Substitutions in a minibinder against spermine/spermidine acetyltransferase

Spermine/spermidine acetyltransferase is an enzyme that transfers acetyl groups to polyamines. The site considered here is a mostly helical surface near its N-terminus, with contributions from nearby loops and a strand.

Target sequence: MVLSSAIVTLQEITKENLDNILDLKVTSEQENFVASNAVSIAQAHFYPEVAWFRAIYVDEVPVGFVMLVDDQVNSSYYLWRFMIDARFQKHGFGQRTLKLVLKYAKTRPGAKELLTSCVTGDGSPGKFYEKMGFTDTGDMDEDGEMIMQYKF

Starting minibinder, 92 residues: SEKERIHNEIMAIKGPILPVLFPIINPVEELYKNDPSFKDLHDEFMNLLVRFVKIVFAVLDPEEYSVEELKEFKKELKDLLKKFKEIQKKLQ

Here is the predicted structure of the unmutated complex.
């Protein structure tokens, strides 16, 4: 049982919790827009210098995954992957996680902003990012997704 | 030591897997996204990817394993490399 008063933490992924993280799934409707955690973790190994990722826990329960481009050399910080398992959505855990992520990103060398991208249209996370303080940059990424910016 | 030698051999196999894997991840995902008849290929790929990720995490601390267990990881990585190459050919 997960309660709204529970504590959200970002934990390292280890061989001991890896299976639990790999089993986390978004809704079937979201699968077209969110890479599986296996894909995300494998892709992190292509970019070991900049890939930063964590499991999202609510108390002792793994509920999600977050990955950043954490590029200290270029001072470039980007929310790369962000998912909450379908069973745990709509409990405010995404908002609480993003607050932790913004706090971390602000500490990074030369950090002036955190960028992200999202699909447009109904059901887009754009409204969520706006509520969190992101603004639409007016730019699109290579996949046609809207680029949003949180300024520190 | 023998563990160190086998671990070096594991890393020598892991390295070549990445350039085979890099160009096929997105195409495999896109095929299934655009055409559900590719479910079997996608499921096969995802099973291989999970096996790969688990081994990568296991061998971060090779001292936790016996020589025989490390040899099994090496054998499994060779199998994965072969299977990823087979998928790569299917996409060409």
């Amino acid at each position: 049982m997960v309660l709204s008063s529970a504590i959200v933490t970002l934990q390292e992924i280890t061989k001991e919790n890896l299976d639990n993280i790999l089993d986390l799934k978004v809704t079937s409707e979201q699968e077209n827009f969110v890479a599986s955690n296996a894909v995300s973790i494998a892709q992190a190994h292509f970019y070991p210098e900049v890939a930063w990722f964590r499991a999202i826990y609510v108390d002792e329960v793994p509920v999600g995954f977050v990955m950043l481009v954490d590029d200290q050399v270029n001072s470039s910080y980007y929310l790369w992957r962000f998912m909450i398992d379908a069973r745990f959505q709509k409990h405010g855990f995404g908002q609480r996680t993003l607050k932790l992520v913004l706090k971390y990103a602000k500490t990074r060398p030369g950090a002036k902003e955190l960028l992200t991208s999202c699909v447009t249209g109904d059901g887009s996370p754009g409204k969520f990012y706006e509520k969190m303080g992101f603004t639409d940059t007016g730019d699109m990424d290579e996949d046609g997704e809207m680029i949003m910016q949180y300024k520190f | 030591s023998e563990k160190e030698r086998i671990h070096n051999e594991i890393m020598a196999i892991k390295g070549p897997i990445l350039p085979v894997l890099f160009p096929i991840i997105n195409p495999v995902e896109e095929l299934y996204k655009n055409d559900p008849s590719f479910k079997d290929l996608h499921d096969e790929f995802m099973n291989l990817l999970v096996r790969f990720v688990k081994i990568v995490f296991a061998v971060l601390d090779p001292e936790e394993y016996s020589v025989e267990e490390l040899k099994e990881f090496k054998k499994e990585l060779k199998d994965l490399l072969k299977k990823f190459k087979e998928i790569q050919k299917k996409l060409q």

Every structure and binding outcome below was computed, and none was measured.

In the starting model, the binder's first helix lay against target Val39, Phe46 and Tyr47. Its second helix covered a patch that included target Leu18, Ala38, Ile41 and Ala42, and the following loop reached target Lys15. Each mutant was made from the best design so far, the incumbent, and compared with it.

1. Once Leu49→Gln was made in the second helix, the binder was predicted to grip the target far more loosely than the incumbent did. Leu49 had rested against target Ala38, Val39 and Ala42, whereas the mutant could not be placed on the target with confidence. Glutamine is close to leucine in size, so the likely problem was a polar amide facing side chains that offer no hydrogen bonds. Leucine stayed.

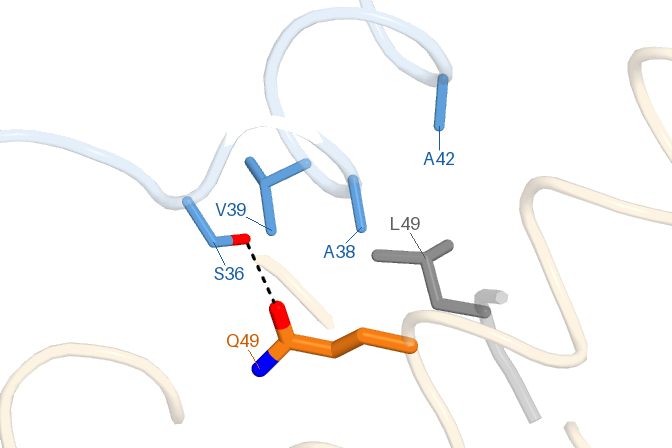
Leu49→Gln, with the old side chain in gray, the new one in orange, and target Ser36, Ala38, Val39 and Ala42 in blue. Throughout, dashed lines are the polar contacts of just the one model drawn; the text counts only contacts that most of the models share.

2. Predicted binding after Met46→Ser, a turn earlier on that helix, remained comparable. Methionine had touched target Val39, while the short serine made no lasting contact, and binder Leu49 lost its contact with target Ala42. The methionine's packing apparently contributed little, but removing it brought no gain, and the starting design remained the incumbent.

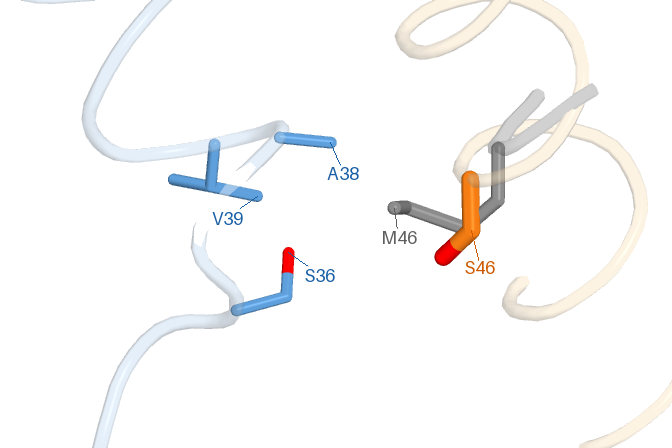
Met46→Ser beside target Ser36, Ala38 and Val39.

3. In silico, the Leu31→Lys mutant's affinity was on par with the incumbent's. Neither side chain at this first-helix position engaged the target, which probably explains why a charge could replace a hydrophobic group with so little effect. The substitution was not kept.

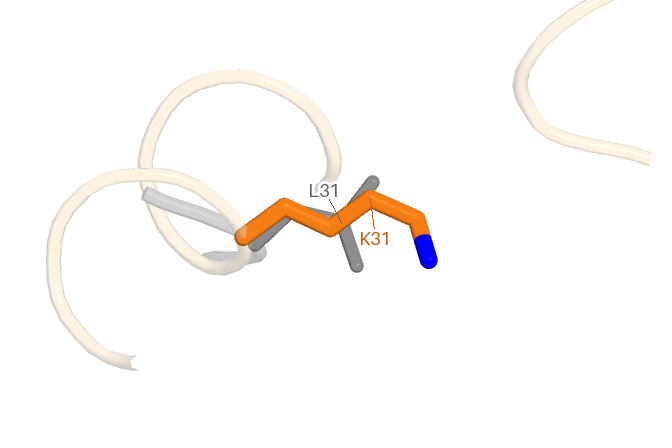
Leu31→Lys, with no target residue near enough to draw.

4. For the Glu64→Asp mutant, altered in the loop after the second helix, predicted binding improved. Glutamate had formed a salt bridge with target Lys15 but also sat near the negatively charged target Glu16. Aspartate, shorter by a methylene group, preserved the bridge without that close approach, and binder Asp61 gained its own salt bridge to Lys15. Less repulsion and better charge pairing plausibly account for the gain. This mutant became the incumbent.

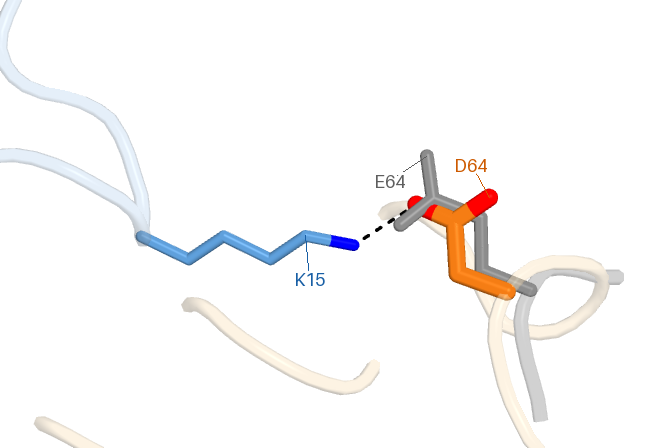
Glu64→Asp next to target Lys15.

5. With Phe38→Tyr in place, the binder was expected to hold the target about as tightly as the new incumbent did. The position lay in the loop between the first two helices, and neither ring made steady contact with the target. The added hydroxyl seemed to have nothing to offer the interface, and phenylalanine was retained.

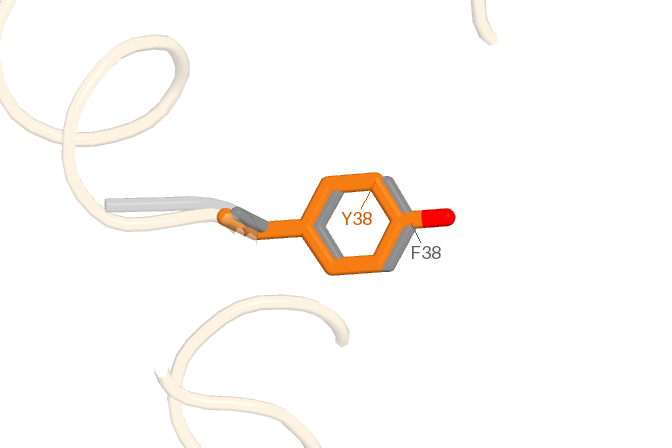
Phe38→Tyr, too far from the target for any of its residues to appear.

6. Modelled binding after Leu18→Phe, in the binder's first helix, deteriorated. Leucine had leaned on target Phe46, and the larger ring reached target His45 as well. Elsewhere, binder Phe57 also met His45, and binder Lys33 gained a hydrogen bond to the backbone of target Asn32. However, binder Leu21 came away from Phe46, and the hydrogen bond between binder Asn26 and target Gln43 disappeared. The extra bulk may have displaced interactions worth more than those it added, and the mutant was set aside.

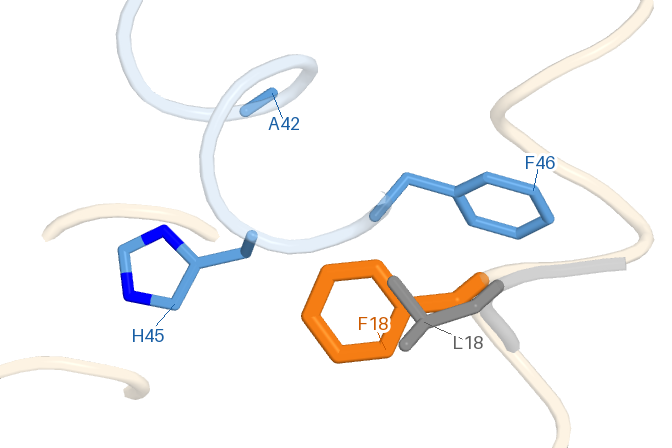
Binder Leu18→Phe with target Ala42, His45 and Phe46.

7. The computed affinity of the Glu29→Ser mutant was about level with the incumbent's. This first-helix glutamate had only grazed target Val39, and serine had no persistent partner. Such a marginal contact was apparently cheap to lose. The incumbent stood.

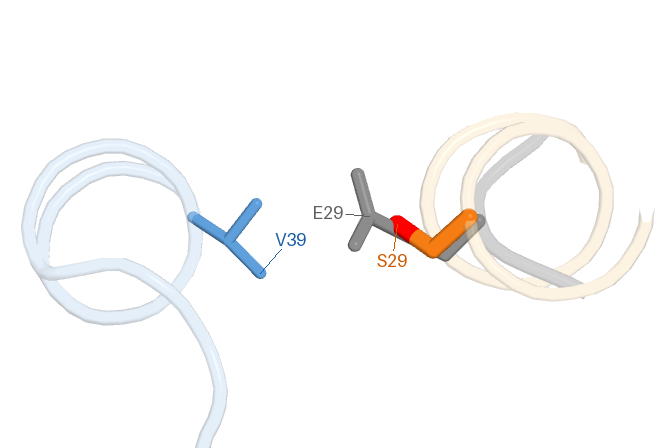
Glu29→Ser near target Val39.

8. For the Pro19→Ala mutant, changed in the first helix, binding was predicted to strengthen. Neither residue was in steady contact with the target, so the effect was presumably indirect. Proline lacks the backbone NH used in helical hydrogen bonding, whereas alanine favors a regular helix and may have helped this one settle. Farther along it, Lys33 gained a hydrogen bond to the backbone of target Asn32, while binder Val53 in the second helix lost contact with target Ala42. The new incumbent carried both Ala19 and Asp64.

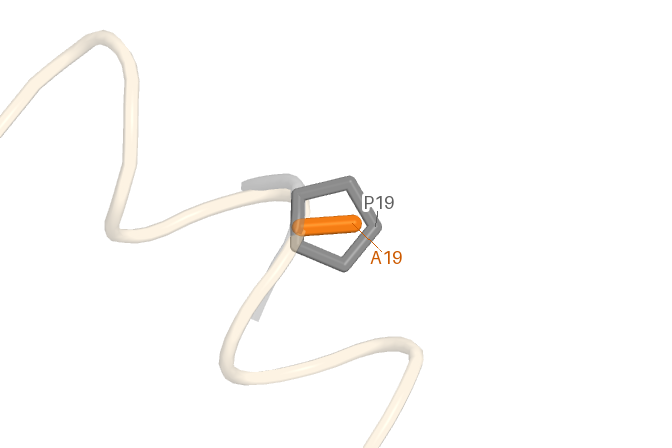
Pro19→Ala, with no target residue within drawing range.

9. Once Phe38→Tyr was made on this updated background, the predicted grip was about as tight as the incumbent's. The loop residue again had no regular partner on the target, with or without the hydroxyl, and the substitution was not carried forward.

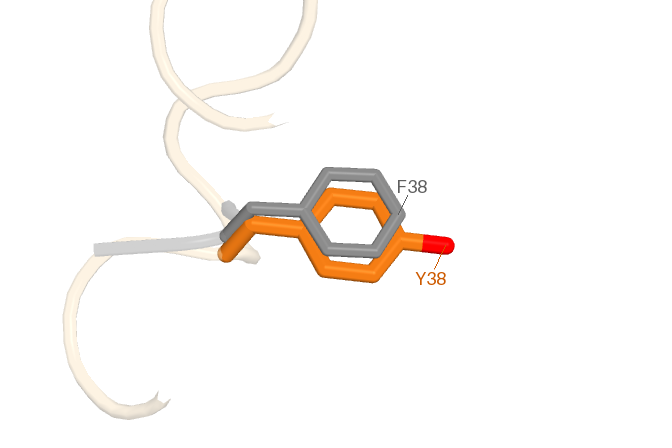
Phe38→Tyr in close-up, with no target residue close enough to show.

10. Computed binding after Phe57→Tyr, in the second helix, weakened. Phenylalanine had nestled among target Ile13, Thr14, Lys15, Leu18, Ile41 and Phe53. Tyrosine kept most of these neighbors but exchanged Phe53 for target His45. Its hydroxyl may have been hard to accommodate in this largely nonpolar pocket, shifting the ring. Phenylalanine stayed.

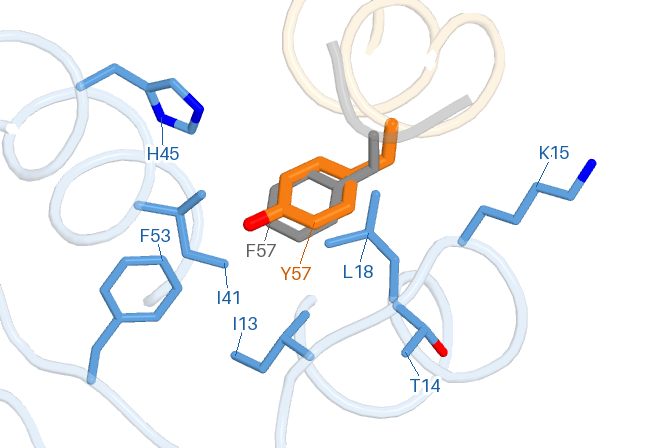
Phe57→Tyr among target Ile13, Thr14, Lys15, Leu18, Ile41, His45 and Phe53.

11. In silico, the Asp79→Tyr mutant's affinity was similar to the incumbent's. The position belonged to the third helix, away from the interface, and even the large aromatic side chain found no stable contact with the target. The incumbent was unchanged.

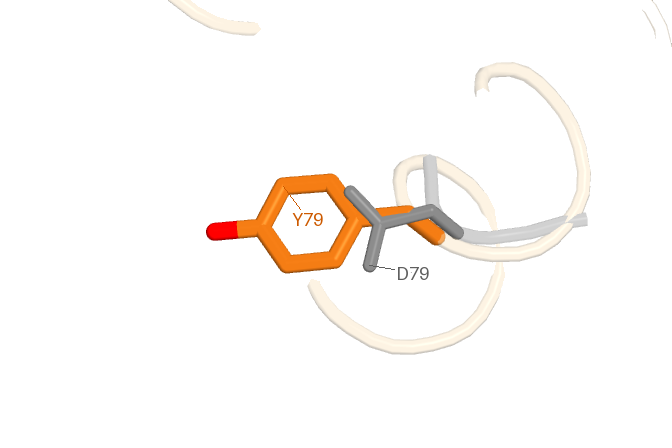
Asp79→Tyr, with the target too distant to be drawn.

12. For the Leu21→Phe mutant, predicted binding deteriorated sharply. This first-helix leucine had sat against target Phe46, but the ring met target Ala42 instead. Binder Ile25 also lost Phe46, and the hydrogen bonds from binder Asn26 and Lys33 to target Gln43 and Asn32 vanished. New contacts from binder Val53 to target Ala42 and from binder Phe57 to target His45 did not compensate. As at binder position 18, a bulkier residue seemed to upset the fit around Phe46, and leucine was kept.

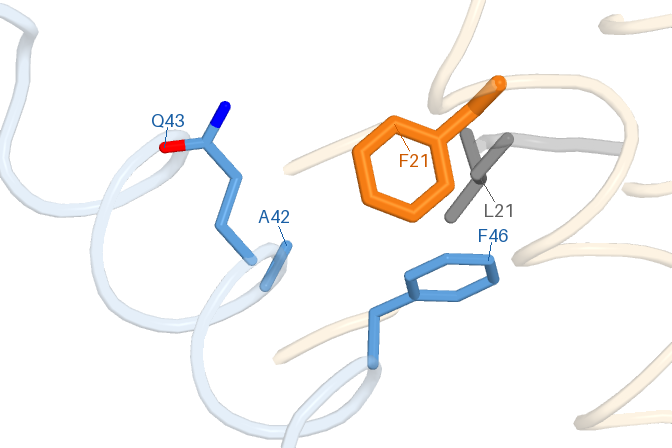
Leu21→Phe alongside target Ala42, Gln43 and Phe46.

13. With Phe22→Asn in the first helix, the binder was predicted to hold on about as firmly as the incumbent. Asparagine still touched target Phe46, as the ring had. Meanwhile, binder Phe57 picked up target His45, and binder Val53 lost target Ile41. An aromatic side chain thus appeared dispensable here, although the mutant did not displace the incumbent.

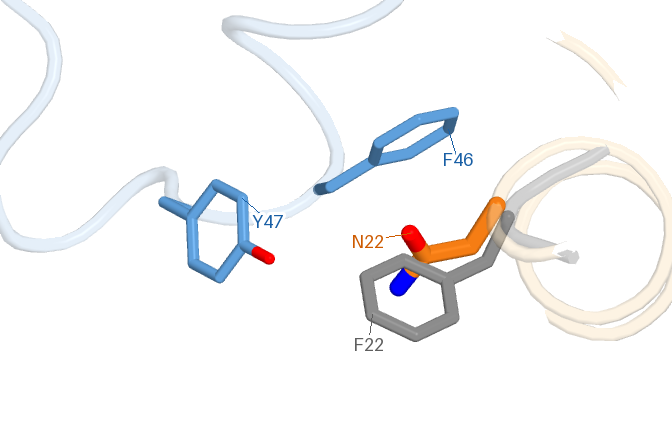
Phe22→Asn with target Phe46 and Tyr47.

14. Predicted binding after Leu49→Arg fell steeply. Where leucine had joined the second helix to target Ala38, Val39 and Ala42, arginine yielded no reliable bound arrangement. Together with the glutamine result, this suggested that the small hydrophobic patch tolerates polar partners poorly, whether charged or neutral. The substitution was dropped.

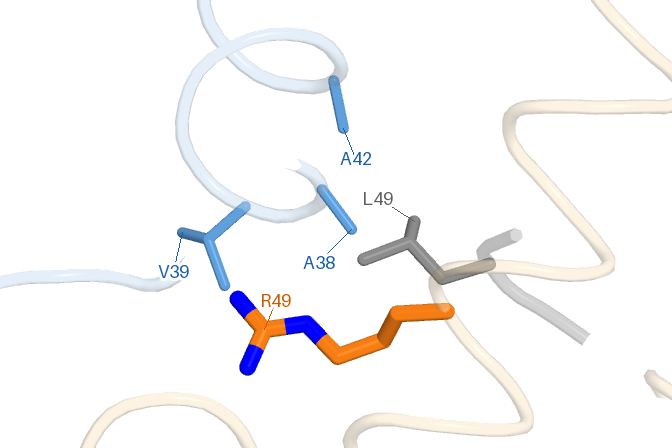
Leu49→Arg with target Ala38, Val39 and Ala42.

15. In silico, the Met46→Trp mutant's affinity declined greatly relative to the incumbent's. The second-helix methionine's contact with target Val39 gave way to a light brush against target Ser36 and Ala38. Binder Phe22 gained target Gln43, but binder Ile25 lost it, and both Leu21 and Ile25 of the binder parted from target Phe46. Since the small serine had been tolerated earlier, the likely trouble was the indole's bulk disturbing how the helices sat on the target. Methionine remained.

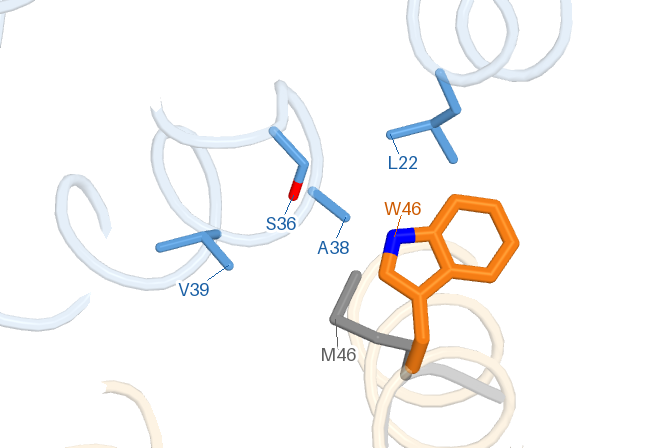
Met46→Trp near target Leu22, Ser36, Ala38 and Val39.

The best design overall was Pro19→Ala + Glu64→Asp. Its predicted binding was far better than the starting design's, and its interface was modelled with confidence.

Final sequence: SEKERIHNEIMAIKGPILAVLFPIINPVEELYKNDPSFKDLHDEFMNLLVRFVKIVFAVLDPEDYSVEELKEFKKELKDLLKKFKEIQKKLQ

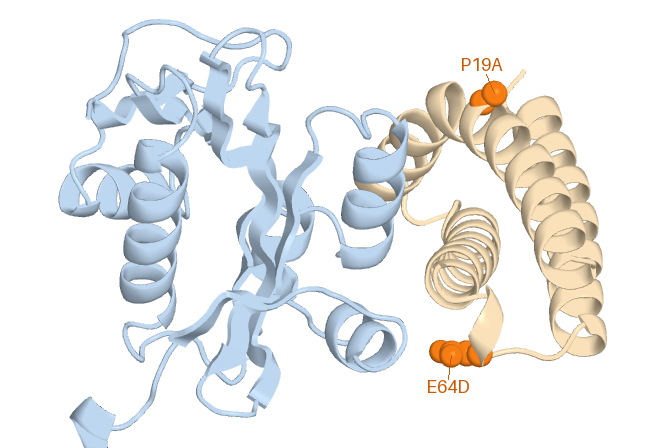
The whole final complex, with the target in pale blue, the binder in pale orange, and the substituted Ala19 and Asp64 side chains as orange spheres.

For this target, the predictions favored a closely fitted hydrophobic center. On the binder's second helix, that meant leucine at 49 against target Ala38, Val39 and Ala42, and phenylalanine at 57 in the pocket lined by target Ile13, Leu18, Ile41 and Phe53. On the first helix, it meant leucines at 18 and 21 against target Phe46. Binder Ile25, Val53 and Val56 added packing, and Asn26, Lys33 and Lys54 made polar links to target Gln43, Asn32 and Asp19, respectively, though none of these was varied.

Around that center, the models preferred the shorter aspartate at binder position 64, paired with target Lys15 and clear of Glu16, and helix-friendly alanine over proline at binder position 19. Binder positions 22, 29 and 46 accepted smaller polar residues, and the substitutions away from the interface at 31, 38 and 79 made little difference. The predictions argued against a polar or charged residue at 49, a ring hydroxyl at 57, and aromatic bulk at 18, 21 or 46.